Student: The target is a DUF5615 domain-containing protein from Cytophagales, with this sequence: MKFLVDEQLPKLLAEWISTKGFDAIHVATLGTNSSFSDKDIRGVSMAEKRIVITKDEDFFNSYIFQKEPYKLIFVTTGNCKNKALLDLFRSQFEHLCQLLENHNLVEVNQTSVKIWF

The starting minibinder is: SIREQIMNVLHKMDVLDIALQKEDAAQEKKRGGGGTRRERKENKSKKARKILKEMRKLMKKLRILRDLEAQ

A model of the two together, with the target as the first chain:
């Protein structure tokens, strides 16, 4: 499994996922300029089969109607400290990976993990 | 039926997505393509924000209907 962590989430999340043996990058490492768009992120996701991790509902909507990105972890925690976010992923990441074997869009927050698609 | 209601919600969301794409494209053309990705998302037009608010209402309805279908 490969991952692409969006800009509203910390680079530390991509680093942590990498320590678990997965290929994870943060959007900032793509050398993007100011014109790098949601379409460009979806393009990288499709071309490299990267599961996008994001707080941005625009990707939830684009998955429904355009079937992009490749797969999605939709984070609905609201604003939270990096430590709380990392603790959530430490507790839920194995479960999220298991769900994403047979599903394409899962939602995670402080209270639940939900399957959308 | 629940399945018909799901299809109706998805249709409404599709109409709103088309409207949102048109509004965002018009705003992008007006701006000349400048600004960061974050700045463009924070500077959504009033019309685009209204469309997104309606999309969120439909997402909540879709969640409820999918939970009912799974019973």

Tutor: All the structures and changes in binding discussed here are computed predictions rather than measurements.

Student: What does R66->Q, in the binder's third helix, do in the first round?

Tutor: It is predicted to be neutral, so the starting sequence remains the working design. Like arginine, glutamine rests against target W116 and hydrogen-bonds to its backbone, which suggests that a positive charge is unnecessary here.

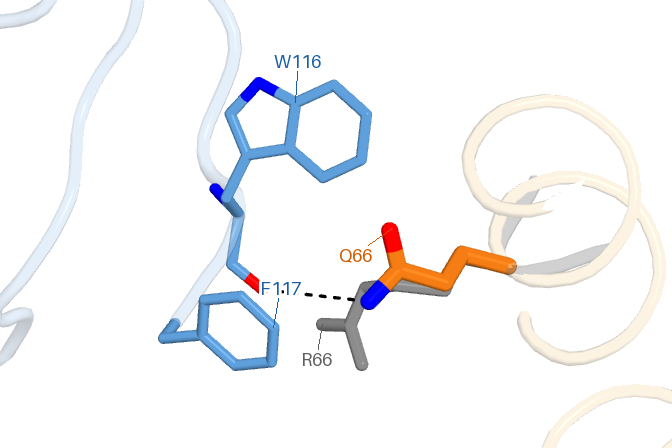
Binder swap R66->Q is shown beside target W116 and F117, with the old side chain gray, the new one orange and target residues blue. The close-ups each come from a single predicted structure, whose polar contacts are dashed; the text goes by what most predictions agree on, which may be fewer bonds.

Student: And R56->H, in the same helix?

Tutor: That ranks worse, and R56 stays. The arginine lies against target E57 and forms a salt bridge with it. The histidine variant cannot be placed reliably on the target, so the cause of the drop is uncertain.

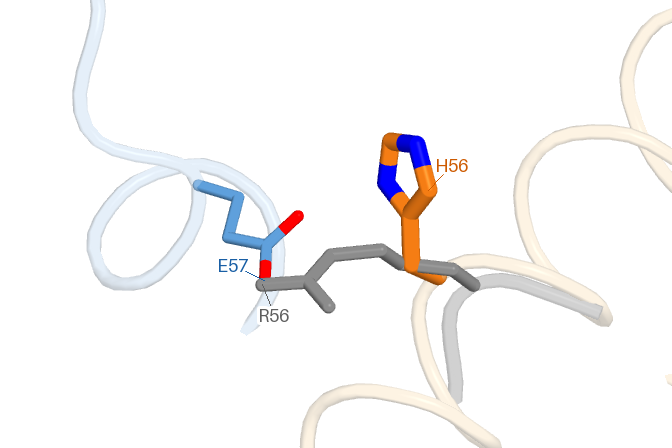
Binder swap R56->H is shown with target E57.

Student: What about K41->E in the second helix?

Tutor: It is predicted to destabilize the complex and is set aside. Binder K41 forms salt bridges with target D38, D56 and D58. The variant has no dependable pose, but a glutamate would probably be repelled by those aspartates.

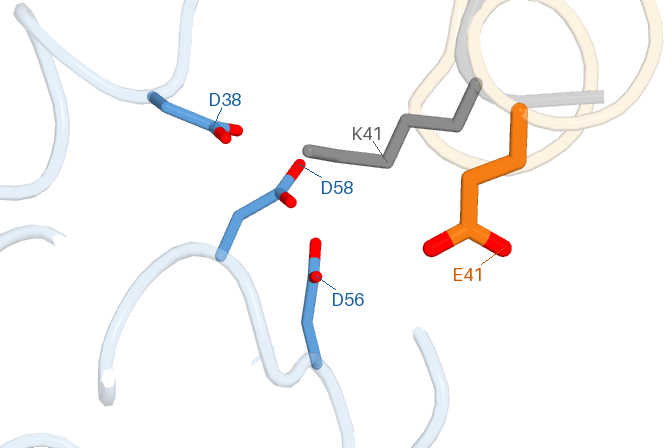
Binder swap K41->E is laid onto the earlier design's pose, beside target D38, D56 and D58.

Student: How does D14->Y in the first helix fare?

Tutor: Predicted affinity is higher, and Y14 enters the working design. Both side chains touch target F65, so the partner is unchanged. An aromatic ring probably suits that nonpolar surface better than a carboxylate, which prefers to be surrounded by water.

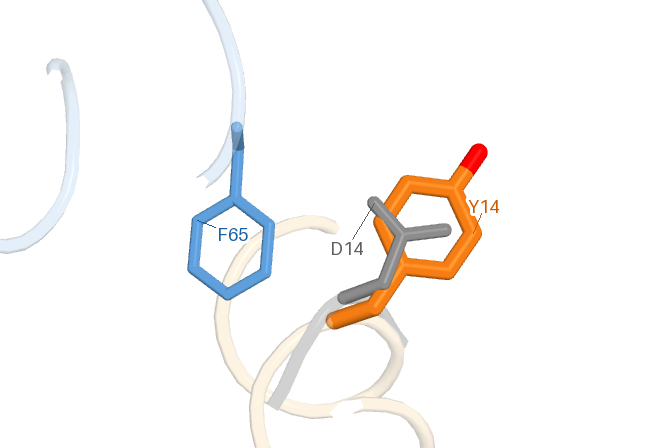
Binder swap D14->Y is shown with target F65.

Student: What happens with L62->F in the third helix?

Tutor: It is expected to be a much weaker binder, so L62 remains. Leucine sits against target W116, while the variant finds no convincing placement. The larger, more rigid ring may not fit the space that leucine fills.

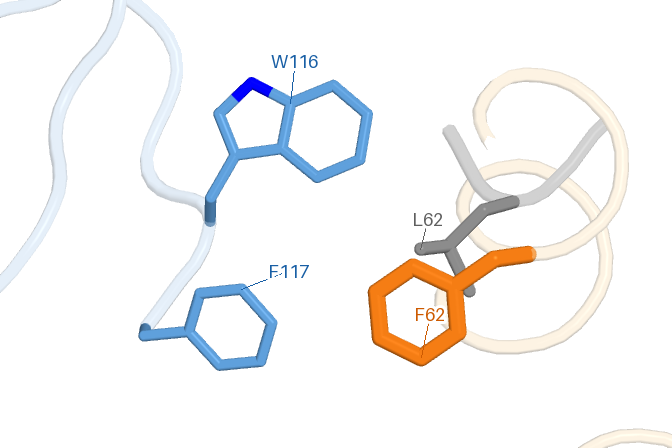
Binder swap L62->F is shown near target W116 and F117.

Student: Back at binder position 66, what does R66->N do?

Tutor: It ranks far worse and is dropped. Arginine contacts target W116 and bonds to its backbone, but the asparagine variant's arrangement is unresolved. Since glutamine is tolerated, lost charge is an unlikely explanation. Asparagine, one carbon shorter, may reach poorly, and it is also less favorable in a helix.

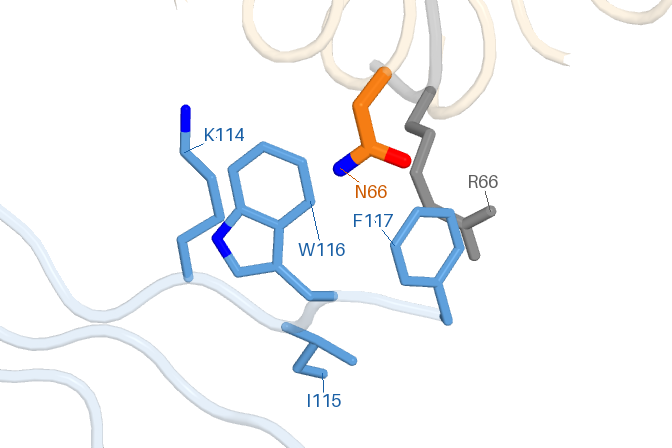
Binder swap R66->N is shown with target K114, I115, W116 and F117.

Student: And M55->D, also in the third helix?

Tutor: The swap is predicted to be strongly deleterious, so methionine stays. Binder M55 leans on target N61, and no trustworthy pose emerges with aspartate. Replacing a flexible, nonpolar side chain with a short, charged one plausibly costs packing and brings negative charge toward an already acidic surface.

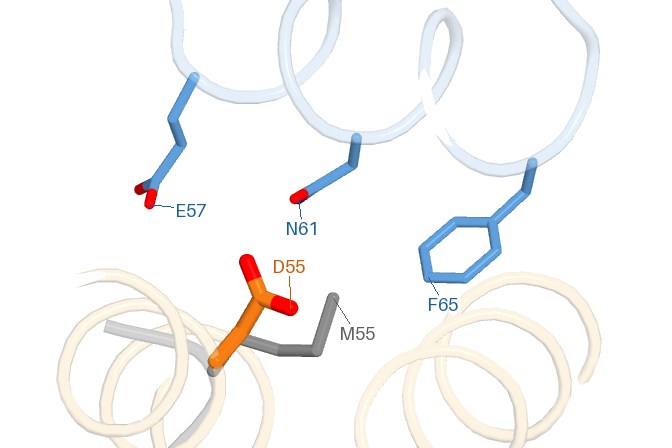
Binder swap M55->D is laid onto the earlier design's pose, near target E57, N61 and F65.

Student: One helical turn along, what comes of M59->R?

Tutor: It is predicted to stabilize the complex greatly and is carried forward. In the working design, methionine contacts target F60. Arginine keeps that contact, lies against target F74 and W116 as well, and forms a salt bridge with E57. Its long chain and flat, charged tip seem well matched to an aromatic patch with an acid at its edge.

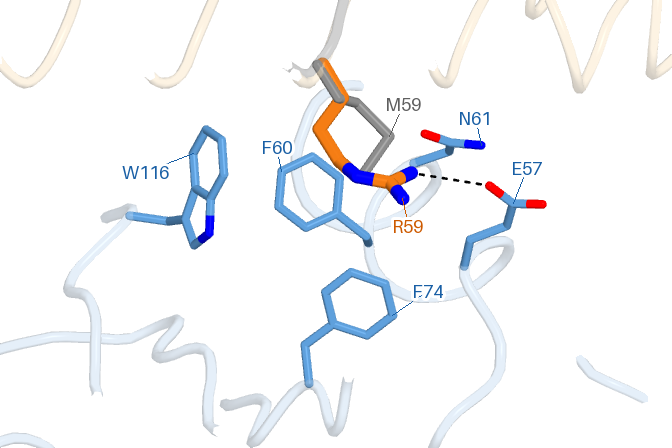
Binder swap M59->R is shown among target E57, F60, N61, F74 and W116.

Student: How does R37->K in the second helix compare?

Tutor: Predicted affinity is far lower, and R37 is retained. Arginine forms salt bridges with target D6, E7, D38 and D56 and touches S37 and I41. Lysine keeps the bridges to D6 and D38 but merely touches E7. Binder K41 also loses its bridges to target D38 and D58 and its packing against D56. Charge alone apparently cannot replace arginine's broad, hydrogen-bonding tip.

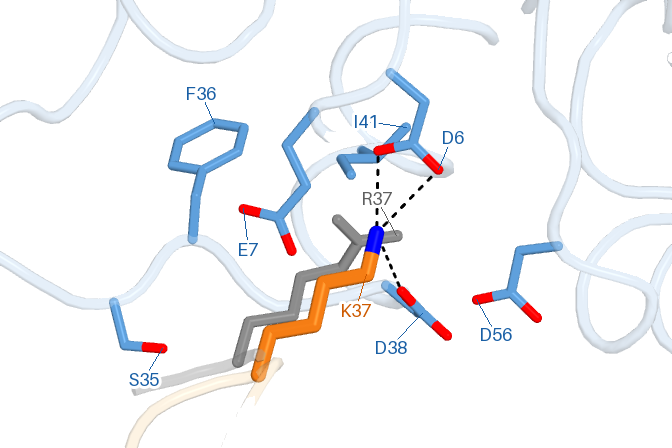
Binder swap R37->K is shown with target residues including D6, E7, D38 and D56.

Student: What does the round with D17->Y, in the first helix, give?

Tutor: This variant is expected to be a much stronger binder and becomes the working design. Aspartate touches only target F65, whereas tyrosine spreads across N61, S62, F65 and Q66 and hydrogen-bonds to Q66. Binder L52 also gains contact with target E57. Broader coverage of this target helix probably explains the gain.

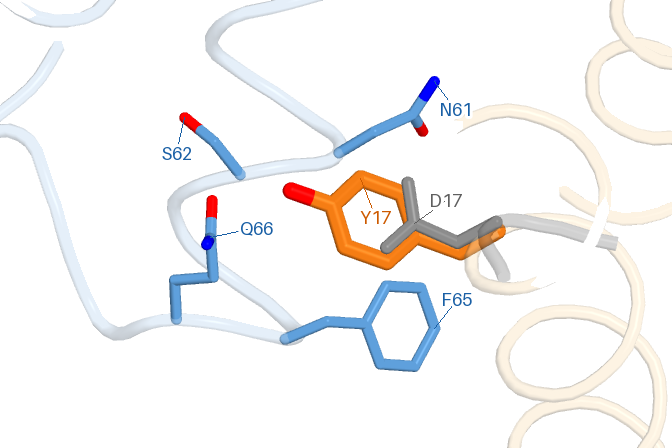
Binder swap D17->Y is shown with target N61, S62, F65 and Q66.

Student: What about G35->S, in a binder loop?

Tutor: It ranks about the same, so glycine stays. Glycine has no steady partner, and serine only grazes the target's own S35. A salt bridge appears between binder K44 and target D58, without an evident benefit.

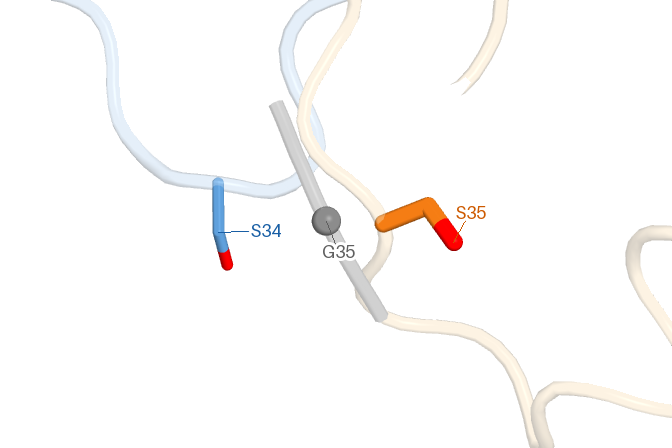
Binder swap G35->S is shown near target S34.

Student: And L52->A in the third helix?

Tutor: Predicted affinity is essentially unchanged, and the swap is not kept. Leucine rests against target E57, which alanine hardly reaches, so that packing seems to contribute little.

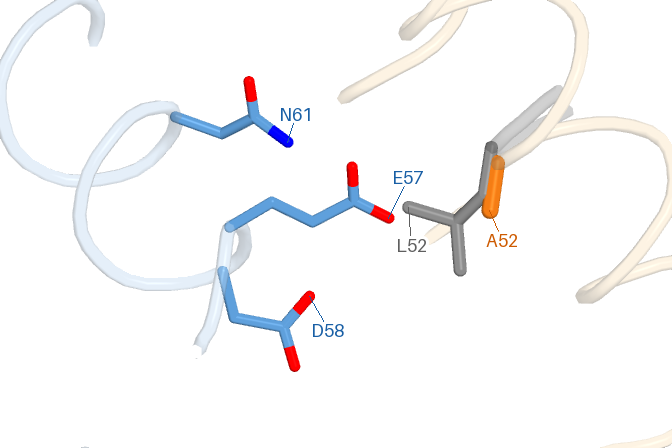
Binder swap L52->A is shown with target E57, D58 and N61.

Student: Returning to binder position 37, how does R37->V do?

Tutor: It is predicted to be deleterious, so arginine stays. Valine touches target S37 but gives up I41 and all of arginine's salt bridges, which likely explains the loss. Elsewhere, binder K44 pairs with target D58. The penalty is smaller than lysine's, but the working design has changed in between, so the two are not directly comparable.

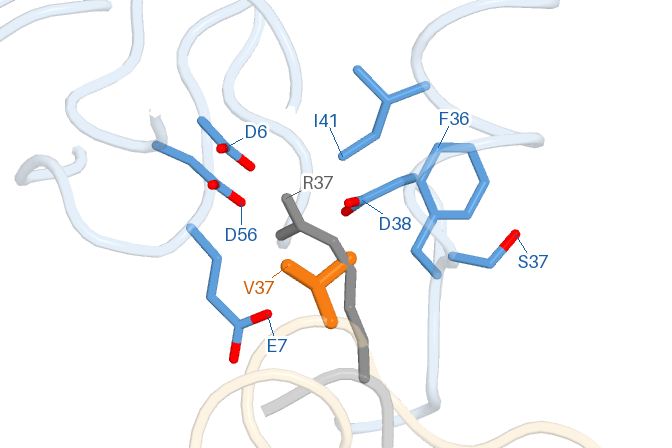
Binder swap R37->V is shown with target residues including D6, E7, S37, D38 and D56.

Student: What happens when G35->L/K44->R/R66->L are made together?

Tutor: The combination ranks better, and all three join the working design. Binder L35 just brushes target S34, where glycine has no steady contact. In another binder loop, R44 forms a salt bridge with target D58, which lysine scarcely touches. Binder L66 still lies against target W116 but loses the backbone hydrogen bond. No swap is tested alone, so none can take the credit.

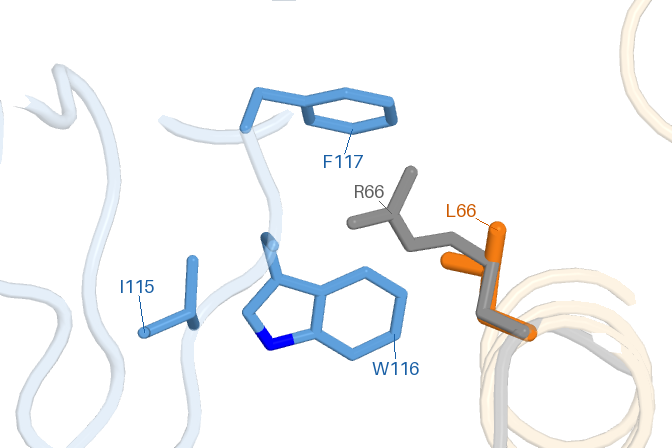
Binder swap R66->L is shown with target I115, W116 and F117.

Student: What is the effect of Y17->F?

Tutor: It is predicted to be neutral, and tyrosine remains. Phenylalanine covers the same target residues, N61, S62, F65 and Q66, without the hydrogen bond to Q66. That suggests the ring matters more than the hydroxyl.

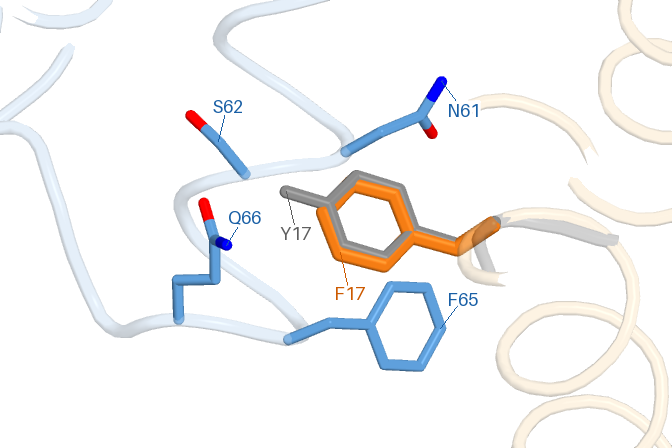
Binder swap Y17->F is shown against target N61, S62, F65 and Q66.

Student: And K50->R in the third helix?

Tutor: The ranking hardly moves, so K50 stays. Neither side chain makes lasting contact with the target, and the charge is the same.

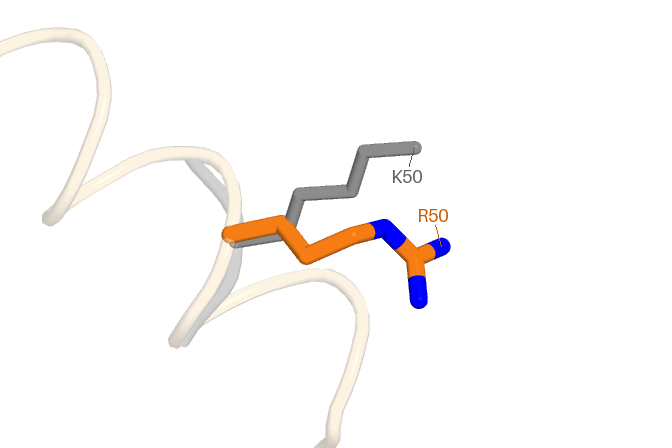
Binder swap K50->R is shown with no target residue close enough to draw.

Student: How about L52->R?

Tutor: It is expected to bind about equally well and is not adopted. Arginine trades packing against target E57 for a salt bridge with D58. Binder R37 gains contact with target E7 and F36 but loses F59, while binder K41 loses its bridge to target D38 and its packing against D56. Binder D24 also comes near the like-charged target D58. These gains and losses may cancel.

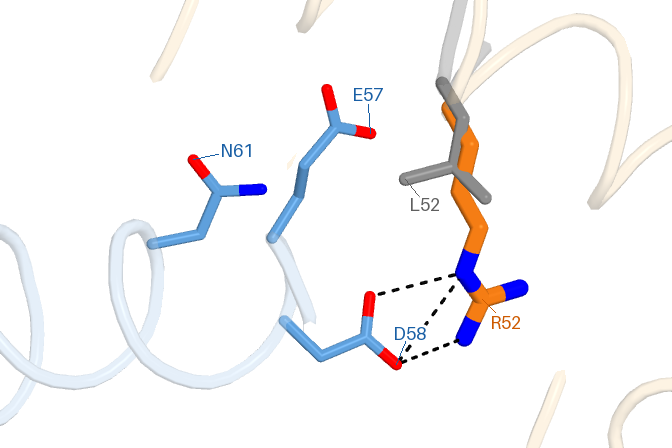
Binder swap L52->R is shown beside target E57, D58 and N61.

Student: What do H11->D/D24->E/A26->E, all in the first helix, do?

Tutor: Together they are predicted to be neutral, leaving the working design as it is. None of these positions engages the target steadily, before or after. Binder L52 loses contact with target E57, which again seems to matter little.

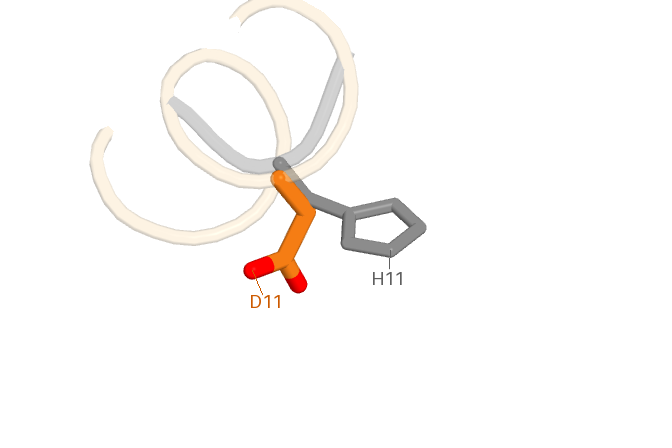
Binder swap H11->D is shown with no target residue near enough to draw.

Student: And R56->W in the third helix?

Tutor: It ranks about level, so R56 stays. Tryptophan gives up the salt bridge with target E57 and only skims that residue. The bridge thus looks dispensable here, perhaps because binder R59 now pairs with E57 too. The contacts do not settle why histidine ranks worse in the earlier round.

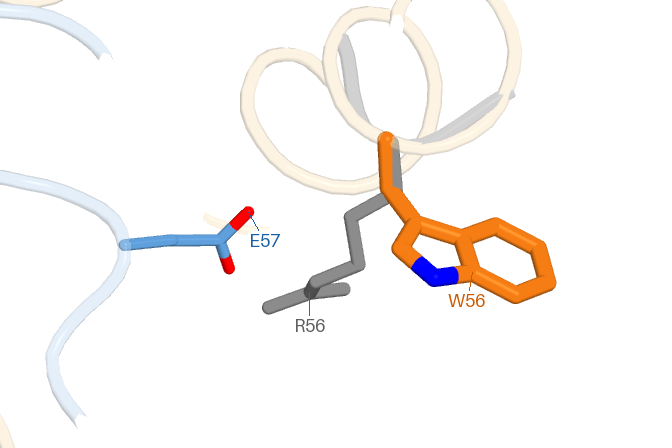
Binder swap R56->W is shown with target E57.

Student: Which design ranks best overall?

Tutor: The one carrying D14->Y/D17->Y/G35->L/K44->R/M59->R/R66->L. It ranks far better than the start, and its interface is predicted with confidence. Its sequence is: SIREQIMNVLHKMYVLYIALQKEDAAQEKKRGGGLTRRERKENRSKKARKILKEMRKLRKKLRILLDLEAQ

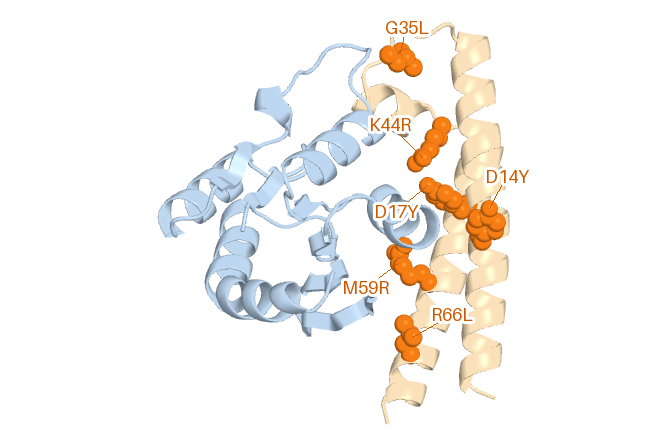
The whole final complex is shown with the target pale blue, the binder pale orange and side chains that differ from the start as orange spheres.

Student: So what does this target want from a binder?

Tutor: The predictions favor positive side chains facing its acidic residues. That means arginine at binder position 37 for target D6, E7, D38 and D56, and lysine at binder position 41 for target D38, D56 and D58. Binder R44 fits this pattern, though its benefit is not isolated.

They also favor covering the target's aromatic surfaces. Near target F65, the binder does best with tyrosine at 14 and either tyrosine or phenylalanine at 17. Arginine at binder position 59 combines both themes, reaching target E57 along with F60, F74 and W116. Binder M55 suits target N61, and binder L62 suits target W116. Binder position 66 accepts arginine, glutamine or, in the combination tried, leucine, and position 52 is tolerant.

In the binder, the predictions argue against acids at 14, 17, 41 and 55, lysine or valine at 37, histidine at 56, phenylalanine at 62 and asparagine at 66.